# Reading a minibinder interface through its mutants

The target is a DinB-like domain-containing protein.

Target sequence: MNAADLALLLQEANSAPWESVQSALDMVDGATHPRIGWLTTHLTQTKRGYWAAIAGATGDLPPPDDAGLRRLMGWEVEQTRQLSPEQLSTELTYSEQTMTVAELLRLNARHSVWHAGQLAALAGRVRSA

Starting minibinder: SNLTDEEAIAELTRKLDYMDAKGASMTALEIAVMNFADSVGASPELGFRLWEVLMDVMDRRAQ

The two are predicted to dock like this:
């Protein structure tokens, strides 16, 4: 996948009108459940971890220190779009696994959709209570 | 899938308990759950239950 394809994949995981992190956050807006807070914090910290690993591999700047999840989701799509083919093929170590920057960005999209599903499921549970 | 939901939950529990006993990081445990859910073709409902297995390990470590 080239940079444009990866950026689109990540944009869809983050912000598509359905089955995205943003759509799931909208579903849980105003709900109270300890796992909602955990998932939001976890998504933010995990995305920051991905970009710290990418920055270490590419020499690019890390995300802004004060970016929350929504700002980080927009920022990372734009950064992904700007990556060169050489940067995308650069190897890094993430969680004791060797992978390319491109492979880590695909993991980012998978992880984002996985947790969007969990947020949506929690929304169904708290609304039924 | 050739596993029932209950069999999938039991198998993942054994796998995560084994990985936890060997000191796997929470990141490694999470990746293992994601890969397991894919391998069994988990429905959204089963996927949520598999995520709860991971949360049980996290809660156990926090005590």
């Amino acid at each position: 996948m080239n940079a444009a394809d990866l950026a689109l994949l990540l944009q869809e995981a983050n912000s598509a009108p359905w089955e995205s992190v943003q759509s799931a956050l909208d579903m849980v807006d105003g709900a109270t459940h300890p796992r909602i807070g955990w998932l939001t914090t976890h998504l933010t910290q995990t995305k920051r971890g991905y970009w710290a690993a990418i920055a270490g591999a590419t020499g690019d700047l890390p995300p802004p220190d004060d970016a929350g999840l929504r700002r980080l989701m927009g920022w990372e799509v734009e950064q992904t779009r700007q990556l060169s083919p050489e940067q995308l093929s650069t190897e890094l170590t993430y969680s004791e696994q060797t992978m390319t920057v491109a492979e880590l960005l695909r993991l980012n999209a998978r992880h984002s959709v996985w947790h969007a599903g969990q947020l949506a499921a929690l929304a169904g549970r708290v609304r039924s209570a | 899938s050739n596993l029932t939901d209950e069999e999938a939950i039991a198998e993942l529990t054994r796998k995560l308990d084994y990985m936890d006993a060997k000191g796997a990081s929470m990141t490694a445990l999470e990746i293992a759950v994601m890969n397991f859910a894919d391998s069994v073709g988990a429905s959204p409902e089963l996927g949520f239950r598999l995520w709860e297995v991971l949360m049980d390990v996290m809660d156990r470590r926090a005590q």

Every structure and binding effect described here comes from computational prediction rather than measurement.

## The binder's helices against target H111, Q118 and their neighbors

Problem: Does F48Q, in the binder's third helix, strengthen or weaken the complex with the target?

Solution: It weakens the predicted complex greatly. In the starting design, F48 rests against target Q118, A121, L122 and R125. With glutamine there, the binder has no reliable modelled placement. A flexible, polar amide is probably a poor substitute for a broad ring on this patch.

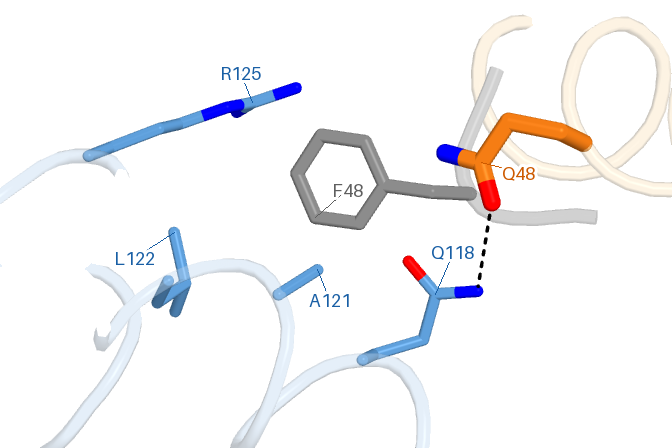
F48Q beside target Q118, A121, L122 and R125, with the old side chain gray, the new one orange and target residues blue. These views use one predicted model apiece and draw its polar contacts as dashes; the text counts only contacts that most of the models share.

Problem: Evaluate D38Q, in the binder's second helix: better binder, worse binder, or equivalent?

Solution: A worse binder, by prediction. D38 forms a salt bridge with target R110, which Q38 replaces with a hydrogen bond. Binder E30 also gains packing against target H42, but that apparently cannot make up for losing the attraction between opposite charges.

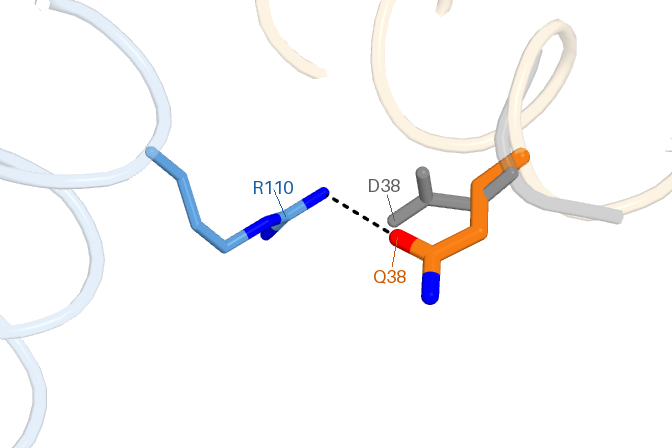
D38Q with target R110.

Problem: Is there any binding benefit from E30L, also in the second helix?

Solution: None. It's a severe predicted liability. E30 hydrogen-bonds to target H42, H111 and H115 and lies against H111 and W114, whereas the mutant cannot be placed with confidence. Leucine's side chain makes no hydrogen bonds, so it would likely leave the histidines without a polar partner.

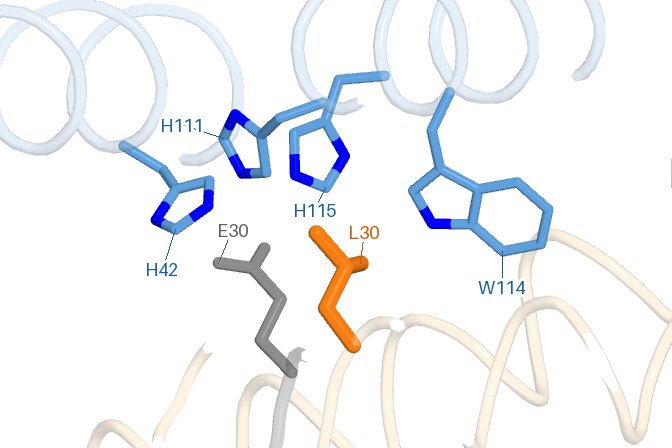
E30L with target H42, H111, W114 and H115.

Problem: Does the binder mutation D38N strengthen or weaken the complex?

Solution: It weakens the modelled complex. The salt bridge to target R110 disappears, and N38 makes no lasting contact in its place. Asparagine is nearly the same size as aspartate but neutral, which suggests that charge is what matters here.

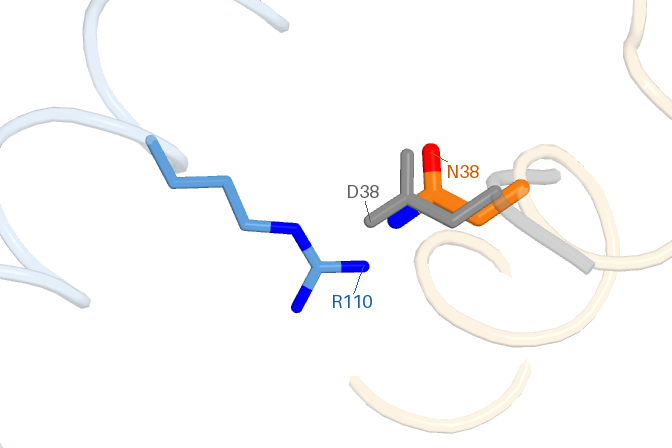
D38N with target R110.

## Around target W38 and W114

Problem: Evaluate G47W, in the binder's third helix: better, worse, or equivalent?

Solution: A far worse binder is predicted. G47 has no steady contact with the target, and the tryptophan mutant finds no convincing bound arrangement. No lost contact explains this, though there may simply be no room for a large ring where glycine sits. The starting design remains the running best.

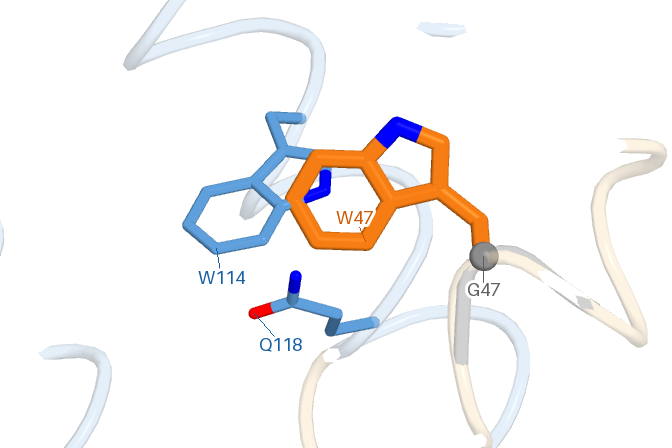
G47W laid onto the earlier design's pose, with target W114 and Q118.

Problem: Is there any binding benefit from L54F, farther along the third helix?

Solution: Yes, a predicted benefit. L54 only grazes target W114, while F54 settles against target W38. Elsewhere, binder M26 and E30 gain packing against target H42, and binder M58 loses its contact with W38. The larger aromatic side chain plausibly suits the flat tryptophan surface, although the other shifts may contribute. L54F is carried forward in the running best.

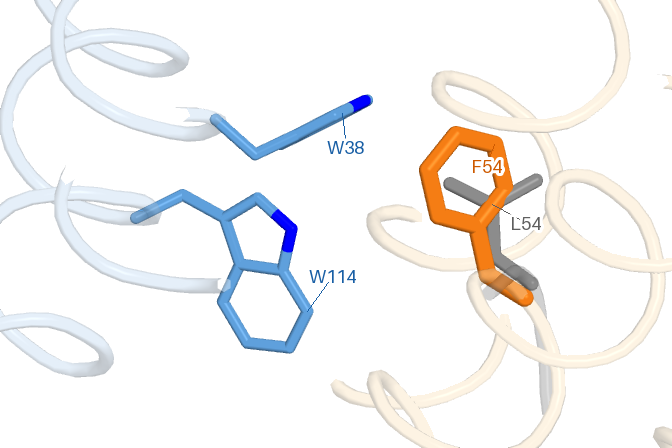
L54F with target W38 and W114.

Problem: Does M55T, at the next binder position, strengthen or weaken the complex?

Solution: It weakens it sharply in the prediction. M55 lies against target R35 and W38, and with threonine the binder's position becomes uncertain. Threonine is short, branched near the backbone and less favorable in helices, so it probably cannot cover the surface that methionine reaches.

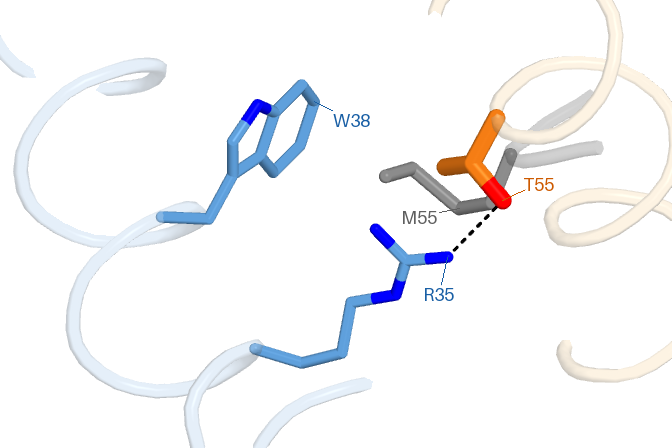
M55T with target R35 and W38.

Problem: Evaluate V33T, in the binder's second helix: better, worse, or equivalent?

Solution: A better binder, as computed. V33 and T33 both sit against target W114, so the contacts don't explain the gain. Threonine keeps valine's shape while swapping a methyl group for a hydroxyl, which might suit a partly exposed position. V33T joins L54F in the running best.

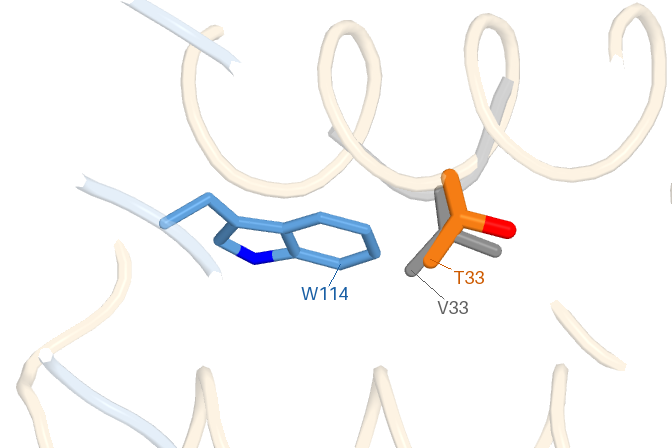
V33T with target W114.

## The target helices bearing R35 and Q118

Problem: Is there any binding benefit from F48H, in the binder's third helix?

Solution: None. It's a large predicted liability. H48 hydrogen-bonds to target Q118 and R125, but of the packing that F48 provides against Q118, A121, L122 and R125, only that with A121 survives. Binder W51 also loses its hydrogen bond to Q118. The new polar contacts seem a poor trade for broad nonpolar coverage.

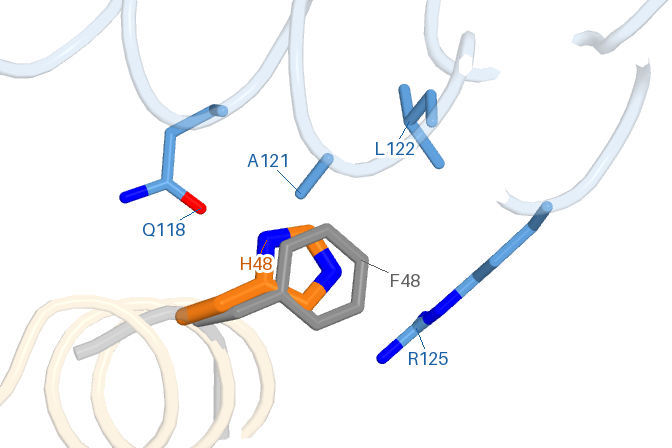
F48H with target Q118, A121, L122 and R125.

Problem: Does E52W, one turn along the same helix, strengthen or weaken the complex?

Solution: It is predicted to weaken it greatly. E52 has no persistent partner on the target, yet the mutant lacks a dependable binding mode. The contacts offer no explanation. Added bulk or the loss of negative charge near target R35 could be responsible.

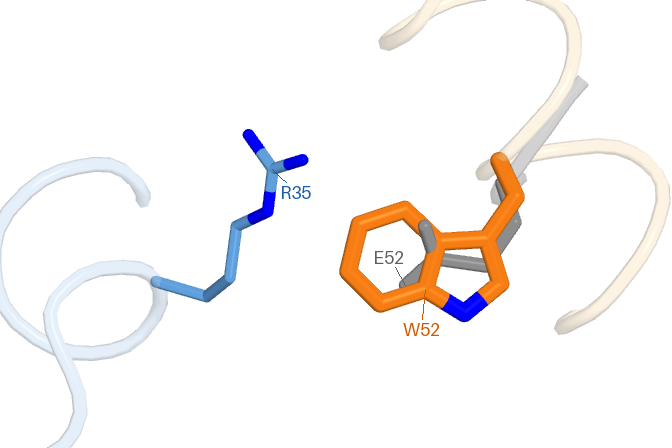
E52W with target R35.

Problem: Evaluate M34E, in the binder's second helix: better, worse, or equivalent?

Solution: A much worse binder, by prediction. M34 nestles against target R110, H111 and W114. E34 keeps only the W114 contact, and binder N35 loses its hydrogen bond to R110. Despite the nearby arginine, glutamate forms no salt bridge, and this spot appears to favor a nonpolar side chain.

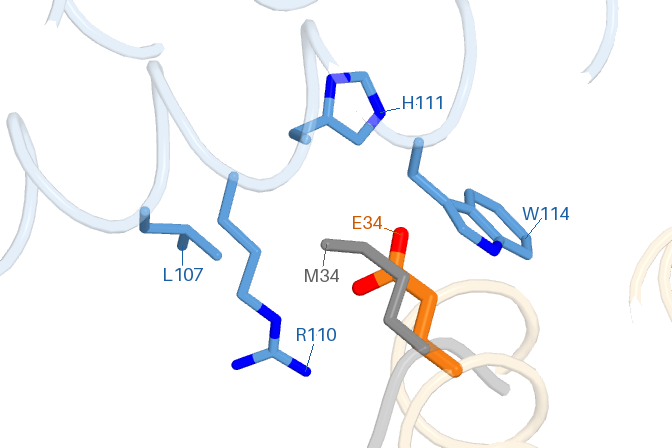
M34E with target L107, R110, H111 and W114.

Problem: Is there any binding benefit from W51D, in the binder's third helix?

Solution: None, and the predicted cost is large. W51 spans target R35, W38, L39, W114 and Q118 and hydrogen-bonds to Q118. With aspartate, no trustworthy bound structure emerges. A small, charged side chain presumably cannot replace a ring that bridges the target's helices.

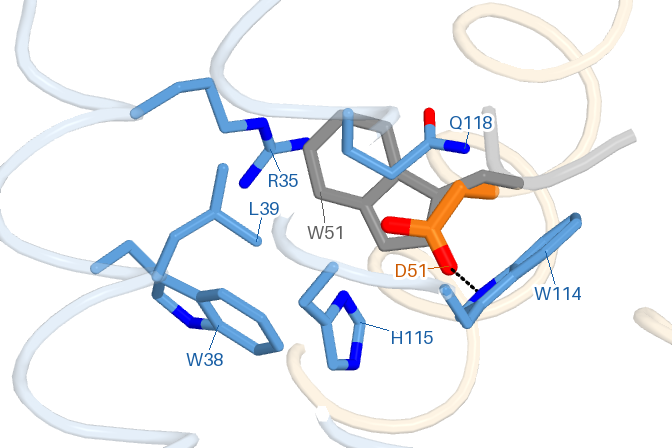
W51D with target R35, W38, L39, W114, H115 and Q118.

Problem: Does the binder mutation F48I strengthen or weaken the complex?

Solution: It weakens the computed complex severely. I48 still touches target Q118, A121 and L122 but loses F48's contact with R125. Binder W51 trades packing against target R35 for H115, and binder M26 loses target H42. Being hydrophobic seems insufficient here: together with the glutamine and histidine mutants, this points to a need for phenylalanine's reach and flat, nonpolar face.

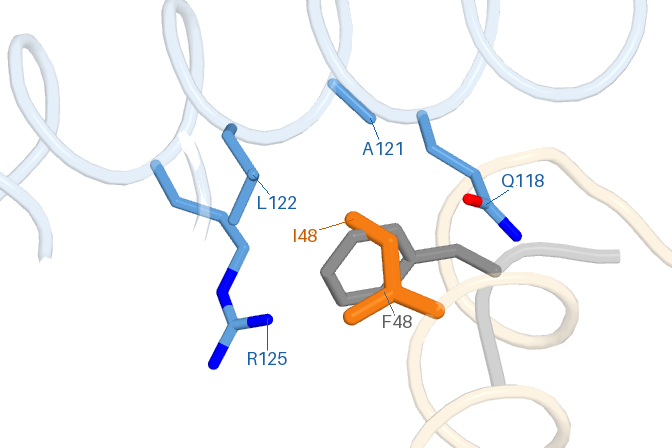
F48I with target Q118, A121, L122 and R125.

## The target's histidines and the interface rim

Problem: Evaluate M26S, in the binder's second helix: better, worse, or equivalent?

Solution: About equivalent in predicted binding. M26 leans on target H42, while the shorter serine has no stable contact. That packing appears dispensable, a reminder that touching the target does not always make a residue important. The running best keeps M26.

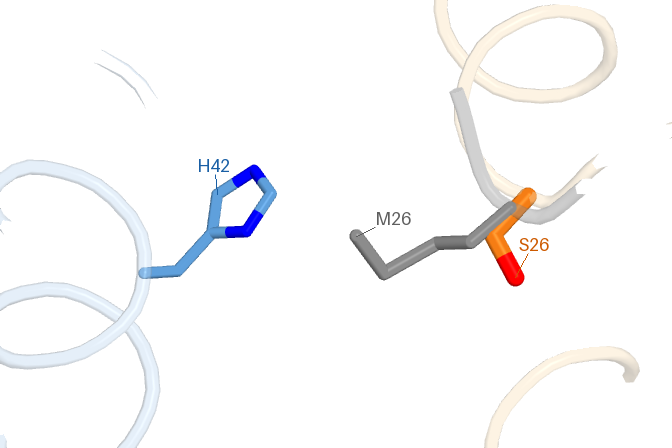
M26S with target H42.

Problem: Is there any binding benefit from E52L, in the binder's third helix?

Solution: None. It's a predicted liability, though milder than tryptophan at this position. L52 gains packing against target R35 where E52 has no steady contact, so the contacts alone don't account for the decline. Both replacements remove a negative charge, hinting that glutamate helps through longer-range attraction or by sitting comfortably in water.

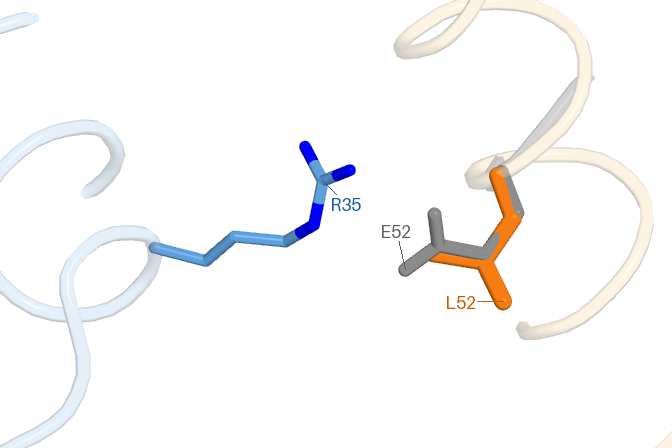
E52L with target R35.

Problem: Does E30D, in the binder's second helix, strengthen or weaken the complex?

Solution: It strengthens the predicted complex greatly. D30 retains the hydrogen bonds to target H42, H111 and H115 while giving up glutamate's packing, including that against H111 and W114. Binder T27 also loses contact with target S95. Aspartate offers the same carboxylate on a shorter arm, which may fit the histidines with less strain and less flexibility to lose on binding. E30D is added to the running best.

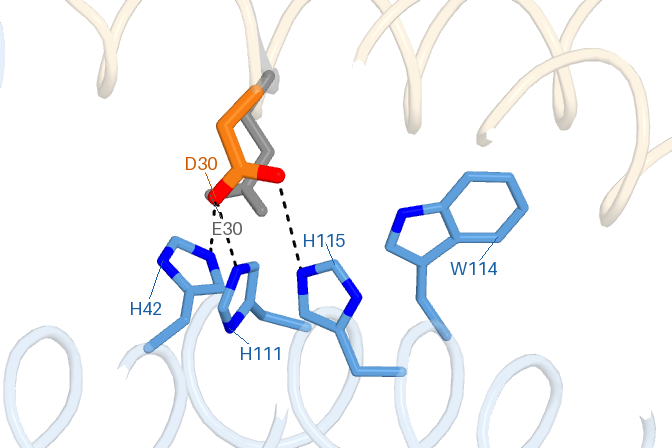
E30D with target H42, H111, W114 and H115.

Problem: Evaluate A28R, in the same binder helix: better, worse, or equivalent?

Solution: Roughly equivalent, as modelled. A28 only brushes S95 in a target loop, whereas R28 rests against it and hydrogen-bonds to its backbone. The cost of holding a long, well-hydrated side chain in place may cancel the gain. The mutation is not carried forward.

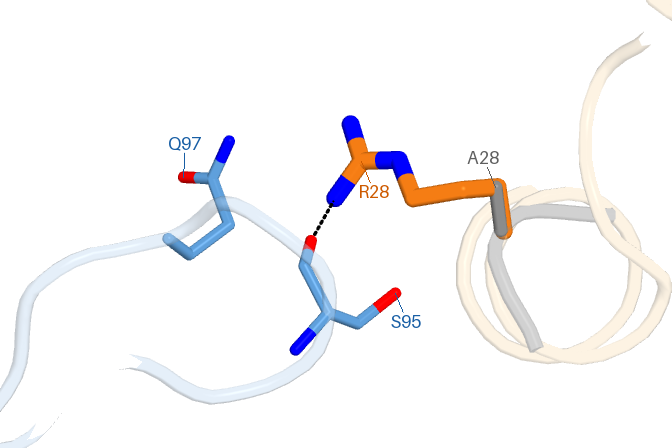
A28R with target S95 and Q97.

## The whole interface

The best design overall combines E30D, V33T and L54F. It is predicted to bind far better than the starting design, and its interface is modelled with confidence.

Final sequence: SNLTDEEAIAELTRKLDYMDAKGASMTALDIATMNFADSVGASPELGFRLWEVFMDVMDRRAQ

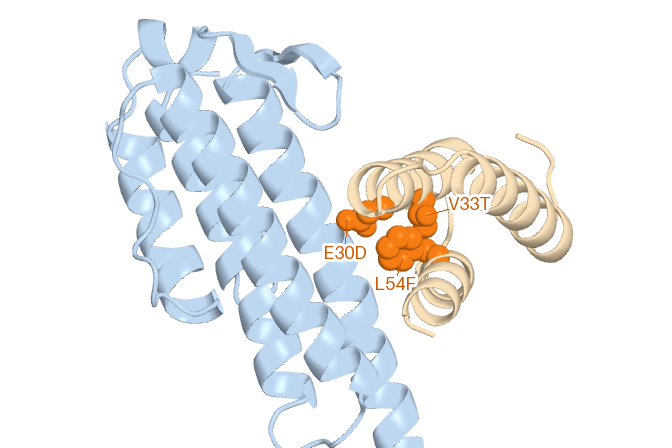
The final complex, with the target pale blue, the binder pale orange and the side chains that differ from the start shown as orange spheres.

What does this target want from a binder? On the binder's second helix, the predictions favor a carboxylate at position 30 facing target H42, H111 and H115, with aspartate well ahead of glutamate. They also favor a negative charge at position 38 to pair with target R110, and methionine at 34 against target R110, H111 and W114. Threonine outranks valine at 33, for reasons the contacts leave open.

On the third helix, the predictions favor large, mostly nonpolar side chains. Binder F48 covers the patch formed by target Q118, A121, L122 and R125, and binder W51 reaches between target W38 and W114. Binder F54 and M55 add packing around target W38. Binder D59 forms a salt bridge with target R35, though no mutant tests its value.

The predictions argue against neutralizing binder positions 30 or 38, putting a charge at 34, or using smaller or more polar residues at 48, 51 and 55. Positions without steady contacts also need care: tryptophan at 47 and either hydrophobic replacement at 52 fare poorly. The changes at 26 and 28 make little difference, even though they remove or add contacts. Predicted binding here seems to depend more on matching each patch in shape and charge than on accumulating contacts.